A nanobody against a Bacteroidota antibiotic biosynthesis monooxygenase

The starting design is a nanobody (VHH) of 124 residues that lies across a largely helical face of an antibiotic biosynthesis monooxygenase from Bacteroidota. The structures here are models, so every effect on binding is a prediction and not a measurement. Residues are numbered sequentially along each chain, without an antibody numbering scheme.

The target, possibly one domain of the protein: MEKEVIVKWTIKETETAEILKLLPALAEATKKEPGNVYYAIYQSETNPHELILHERYTDAQAQEDHKNSAHYQAIVAGKIIPHLEAREVYVVKQLF

The starting nanobody: QVQLQESGGGLVQAGGSLRLSCAASGRTSGITAMGWFRQAPGKEREFVATVFWGSGFIVYADFVKGRFTLSRDNAKNMVYLQMNSLKPEDTAVYYCGAWRQGGLGSTERVQRYWGQGTQVTVSS

The predicted pose of the binder on its target:
Amino acid sequence: MEKEVIVKWTIKETETAEILKLLPALAEATKKEPGNVYYAIYQSETNPHELILHERYTDAQAQEDHKNSAHYQAIVAGKIIPHLEAREVYVVKQLF
Amino acid sequence: QVQLQESGGGLVQAGGSLRLSCAASGRTSGITAMGWFRQAPGKEREFVATVFWGSGFIVYADFVKGRFTLSRDNAKNMVYLQMNSLKPEDTAVYYCGAWRQGGLGSTERVQRYWGQGTQVTVSS
């Protein structure tokens, strides 16, 4: 069963510029994962410190593989999460 | 299967330097990243530095603050961690990690490999 998540990152204002520099490498590596179906990162047009991620994986194991990946461990866990004011995760299922 | 062999750990005084090496062997085609993590007693394994093989892009943990430099030798499938200005809080087992996956269109899963670790001890 596919796994789909919508994630909102609220970044500490002083850290946003540096975090944005990491996103191209994160997205490129994630899209090369065999189990990644979709991966997109959006920035709010009204608040530059807010990002939305839309992620879809072929199954639960594919999502776990993503969490164990070099780019997740180094970039997401290692550099981004420590500089978030908030992180909201919505596990979702596509209805239409 | 990828095998990782770390070397270069040891005991050093605060302010000193060490150079860690990691050699990858086995199924090394398809390695997409290599890097270093560390684990102090009673703590979780912590990211130190990673290089992404295709781009050469390098990411360092915040605590590194320019004291460590990751480099690689592409021909030998080796990565090195030059650690300068070492502090007692850098004391840990340092693990080499490697990530591998198949090429475009492959169904091969992303695989993560660890070495056995090398001890770094920094005395005050």

In CDR2, F52 rests against the target's A70, H71 and I75, F57 against L22 and A25, and V59 against K79. The framework lays F37 and F47 on the target's Q73 and A74, while its D62 pairs with K79. From CDR3, W99 covers the target's S69 and A70, Q101 hydrogen-bonds to the backbone of K32, R109 forms a salt bridge with D65, and R112 hydrogen-bonds to N68.

The first variant, S55T+L104P, is predicted to strengthen binding. Neither original residue has a stable contact with the target. Now T55 grazes the target's E28, P104 grazes K32, and the binder's Q101 settles against P34. Proline may stiffen CDR3 in a useful shape, though the swaps cannot be credited separately. Both enter the current lead.

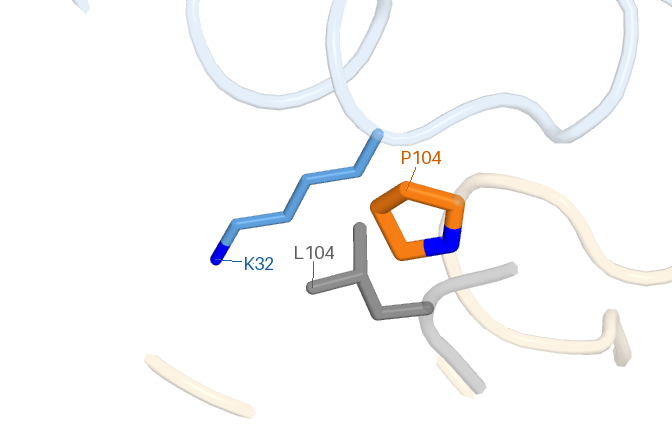
L104P near the target's K32, with the old binder laid onto the new pose; the old side chain is gray, the new one orange and target residues blue. In every panel, a dashed line is a polar contact in that particular model; some don't hold up in repeat predictions, and the text doesn't count them.

V110I is predicted to be helpful. Valine in this CDR3 position touches the target's E33, D65 and S69. Isoleucine keeps E33 and D65 but gives up S69, and the binder's F47 loses touch with G78. The contacts do not explain the gain, although the extra methylene may fill the space better. I110 is carried forward.

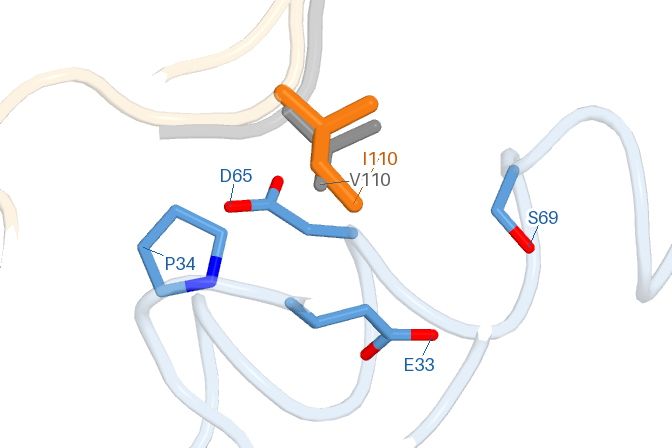
V110I beside the target's E33, P34, D65 and S69.

V59Y+G102D is predicted to destabilize the complex severely. In the current lead, V59 nestles among the target's A74, I75 and K79, and G102 brushes K32 and P34. The variant yields no reliable pose. Tyrosine may be too large for the valine's niche, or aspartate may disturb the CDR3 loop. Neither is kept.

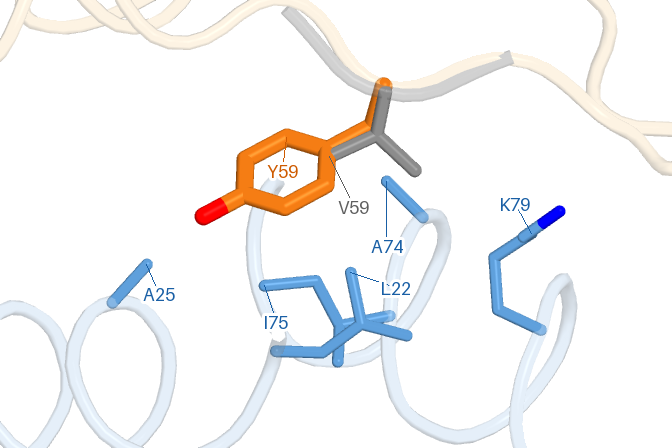
V59Y, laid onto the earlier design's pose, with the target's L22, A25, A74, I75 and K79.

With A33W, the nanobody is predicted to bind far worse. The binder's A33, in CDR1, makes only glancing contact with the target's A70, and with tryptophan there the model finds no convincing placement. The light contact probably marks a tight space with no room for an indole ring. Alanine stays.

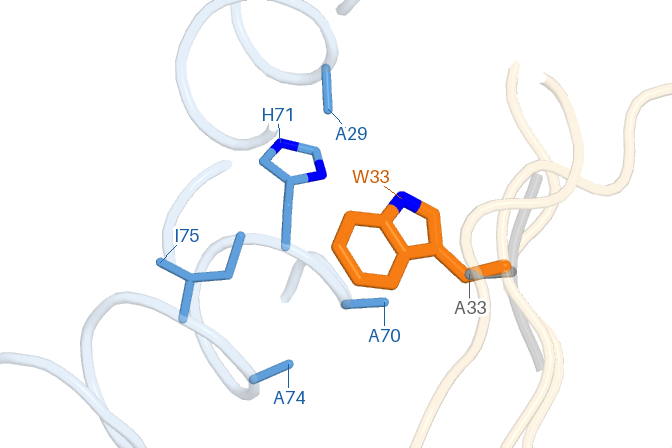
A33W with the target's A29, A70, H71, A74 and I75.

The CDR3 pair G102L+E108R is predicted to be very harmful. Leucine loses the glycine's light contact with the target's K32 and P34, and the binder's P104 comes away from K32. Arginine merely skims P34, as glutamate does. The loop may need glycine's flexibility at 102, but the charge reversal at 108 could also be responsible. The current lead stands.

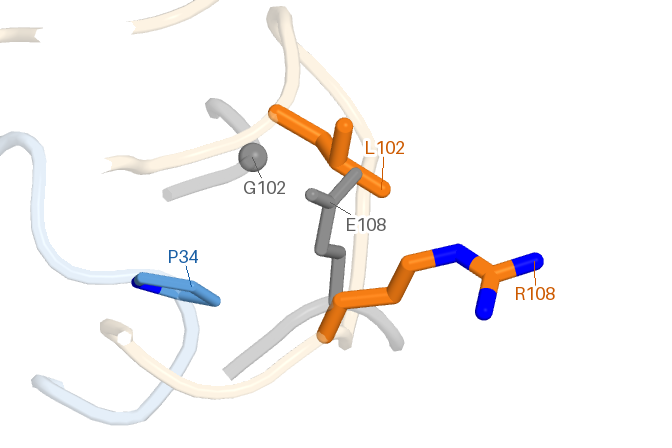
E108R and G102L near the target's P34.

F57M is predicted to be harmless, though no improvement. Phenylalanine lies on the target's L22 and A25, whereas methionine reaches only A25, and the binder's V59 slips off I75. This patch apparently accepts a flexible hydrophobic chain in place of a ring. The current lead retains F57.

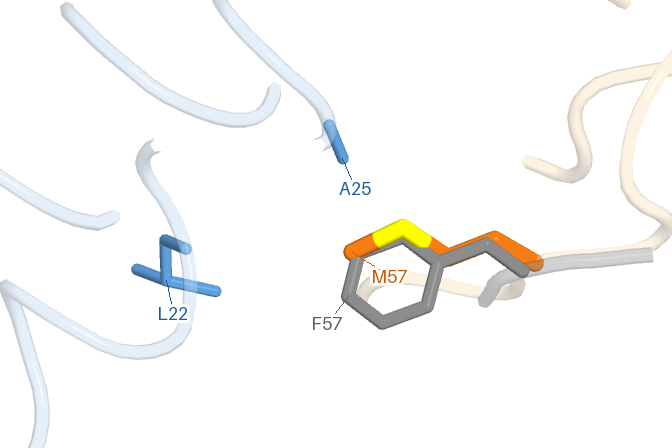
F57M opposite the target's L22 and A25.

A33V+R109K is predicted to weaken binding sharply. The binder's A33 sits just off the target's A70, while R109 leans on Q61 and pairs with D65. No trustworthy pose remains. Valine may crowd the space as tryptophan seems to, and lysine, though still positive, lacks arginine's reach and broad guanidinium group. Both swaps are dropped.

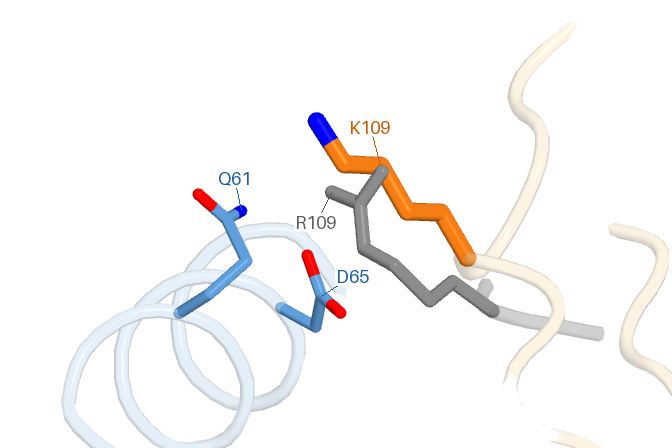
R109K with the target's Q61 and D65.

For F52V+Q101Y, the prediction is a much less stable complex. F52 normally spans the target's A70, H71 and I75, and Q101 bonds to the K32 backbone while resting on P34. The variant cannot be placed with confidence. Valine would cover less of the helix, and tyrosine would replace the hydrogen-bonding amide, so either could be at fault. Neither is adopted.

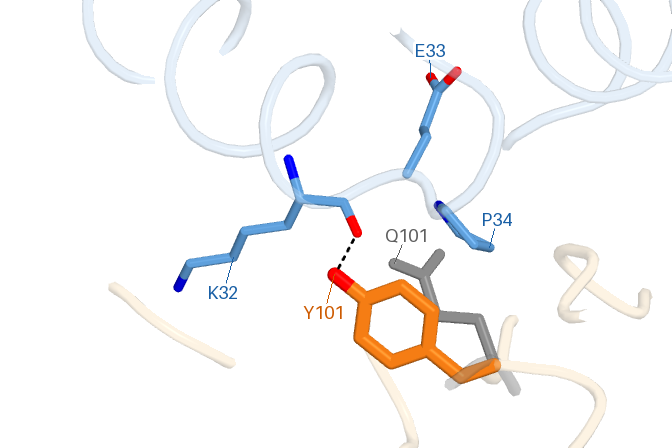
Q101Y with the target's K32, E33 and P34.

A33I+R109K is predicted to bind much worse than the current lead, and is set aside. Again there is no dependable pose in which to follow the contacts with the target's A70, Q61 and D65. Since tryptophan alone at binder position 33 has a similar effect, added bulk there could suffice as an explanation. The cost of lysine at 109 remains unknown.

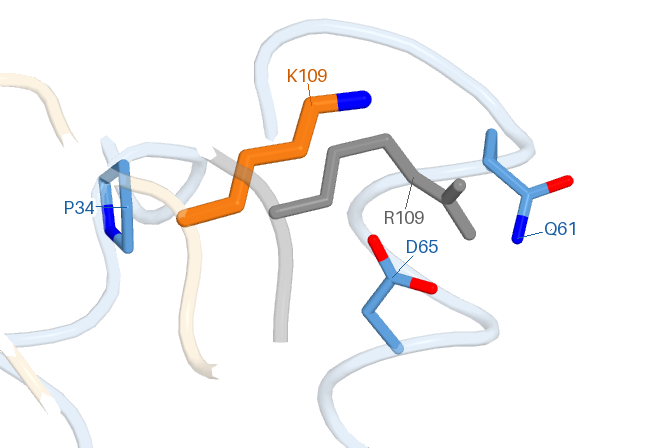
R109K with the target's P34, Q61 and D65.

G54D+E108D is predicted to stabilize the complex. Glycine 54 in CDR2 has no lasting contact, but aspartate there forms a salt bridge with the target's K32. D108 keeps the negative charge and the faint touch on P34. The new ion pair is a plausible source of the gain, although it is not tested alone. This variant becomes the current lead.

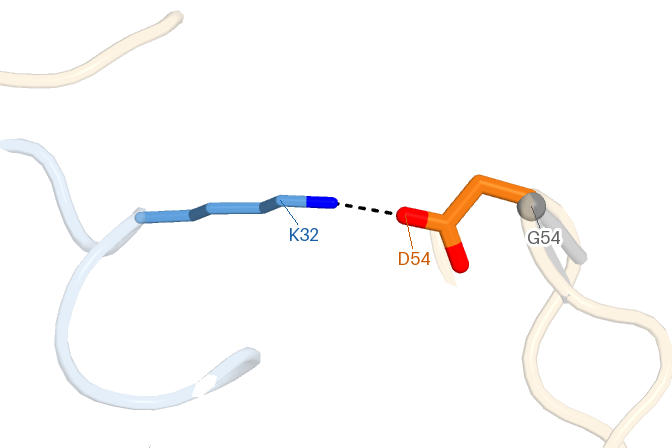
G54D beside the target's K32.

I110T+R112Q is predicted to weaken binding. Isoleucine presses on the target's E33 and D65, while the smaller, polar threonine only brushes P34 and D65. Glutamine 112 still touches N68 but hydrogen-bonds to Q73 instead. Elsewhere, the binder's G105 loses a backbone hydrogen bond to P34 and V59 leaves A74, though F47 regains G78. Looser packing at 110 may unsettle CDR3. The pair is not kept.

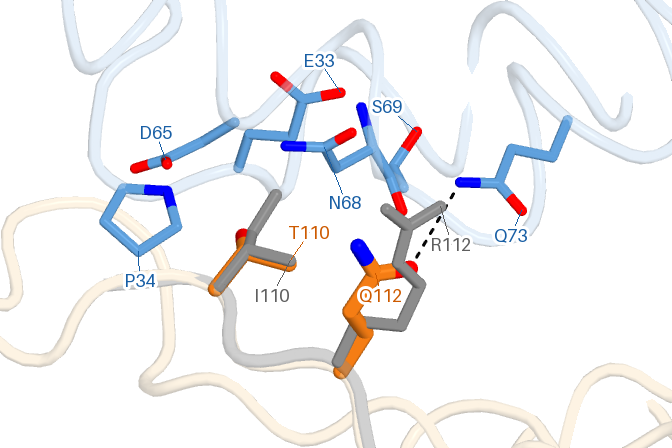
I110T and R112Q among the target's E33, P34, D65, N68, S69 and Q73.

D54A+R112Q is predicted to leave binding about the same, and the current lead is unchanged. Alanine removes the salt bridge to the target's K32, Q112 trades N68 for a hydrogen bond to Q73, and the binder's V59 again leaves A74. Unless the swaps offset each other, neither the bridge nor R112 is essential. This also points to I110T as the likelier cause of the previous loss.

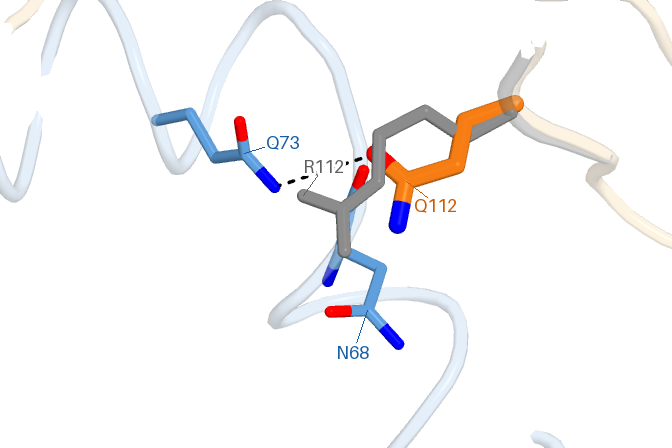
R112Q with the target's N68 and Q73.

F52S+S106F is predicted to be strongly harmful and is discarded. Serine holds none of the phenylalanine's contacts with the target's A70, H71 and I75, and F106 loses the serine's slight touch on P34. CDR3 also loosens, with P104 leaving K32, G105 losing its bond to P34, and I110 leaving D65. Removing the ring at 52 probably matters, but bulk at 106 may contribute.

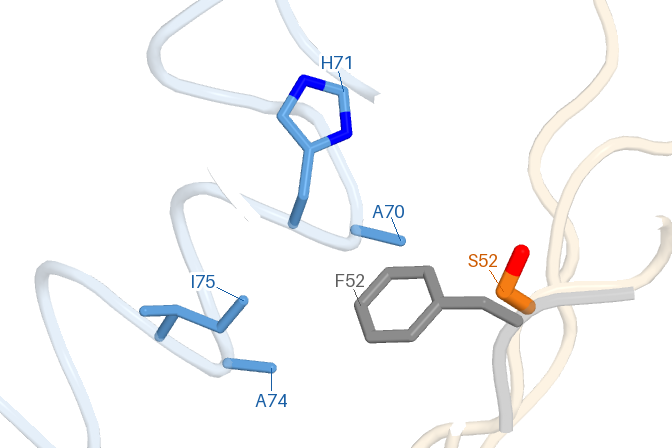
F52S with the target's A70, H71, A74 and I75.

With G103T+G105S, the design is predicted to bind worse. Threonine loses the light contact of G103 with the target's K32 and P34. Serine only grazes P34, without the backbone hydrogen bond that G105 makes. The binder's P104 leaves K32, while F47 regains G78. The added side chains may reshape the loop, and both glycines stay.

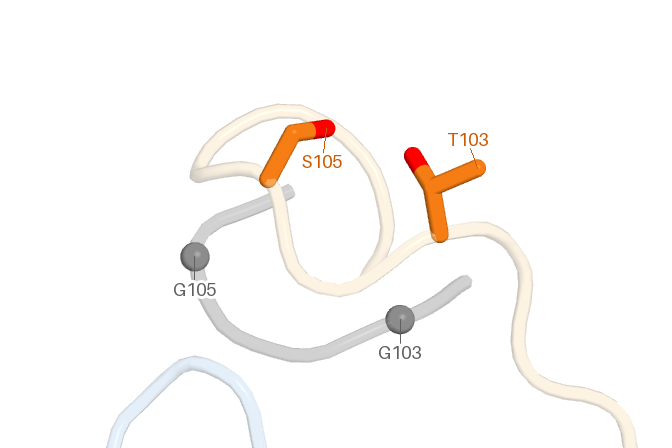
G105S and G103T, with the old binder laid onto the new pose and no target residue near enough to draw.

F52V+G105W is predicted to destabilize the complex greatly and is not carried forward. It alters both the ring on the target's A70, H71 and I75 and the glycine bonded to P34, and no credible pose emerges. The result fits the earlier losses involving each position without separating them.

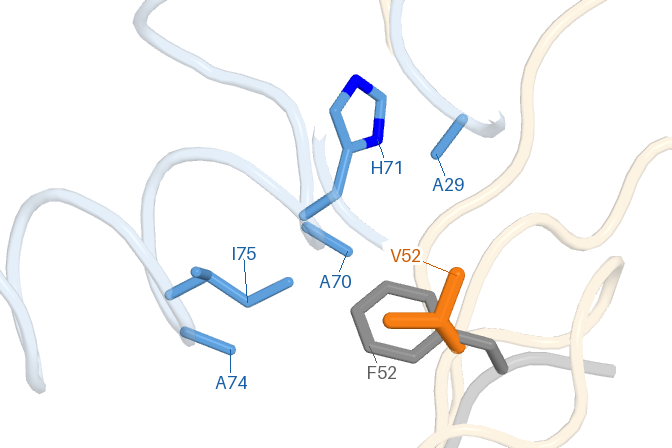
F52V with the target's A29, A70, H71, A74 and I75.

G103P is predicted to be neutral. Proline skims the target's K32 and P34 just as glycine does. Position 103 therefore seems not to require glycine's flexibility, which hints that the loss with G103T+G105S arises at 105 or from threonine in particular. The current lead keeps G103.

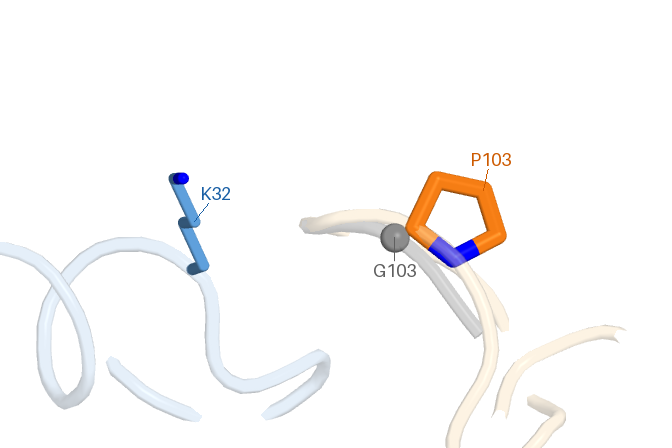
G103P near the target's K32.

The best design overall carries G54D+S55T+L104P+E108D+V110I. It is predicted to bind far better than the start, and its interface is modeled with confidence.

The final nanobody: QVQLQESGGGLVQAGGSLRLSCAASGRTSGITAMGWFRQAPGKEREFVATVFWDTGFIVYADFVKGRFTLSRDNAKNMVYLQMNSLKPEDTAVYYCGAWRQGGPGSTDRIQRYWGQGTQVTVSS

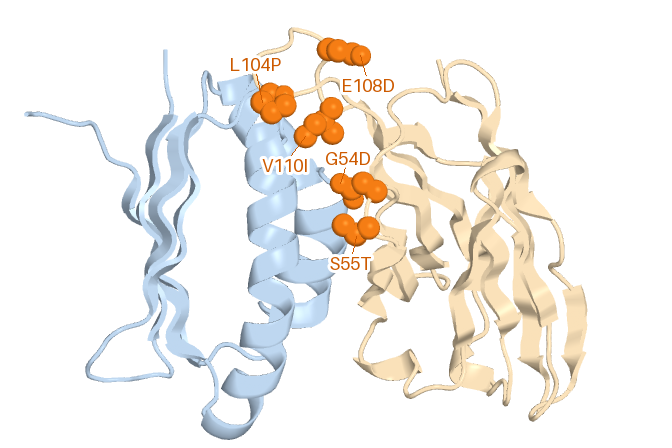
The whole final complex, with the target pale blue, the binder pale orange and the side chains that differ from the start as orange spheres.

The predictions favor hydrophobic cover for the target's helices: an aromatic F52 over A70, H71 and I75, a compact V59 near A74, and phenylalanine or methionine at 57. The binder's F37, F47 and W99 extend that cover, and D62 pairs with the target's K79, though none of these is varied. Along the target's K32 to P34 stretch, the favored CDR3 has Q101, P104 and glycines at 102 and 105, with I110 and R109 meeting D65. Acidic residues at binder positions 54 and 108 accompany a gain, although the salt bridge to K32 appears dispensable, and positions 103 and 112 allow some latitude.

The clearest thing to avoid is bulk at binder position 33. On the evidence of paired swaps, the predictions also disfavor a small side chain at 52, a large one at 59, a polar one at 110, and replacement of the glycines at 102 and 105.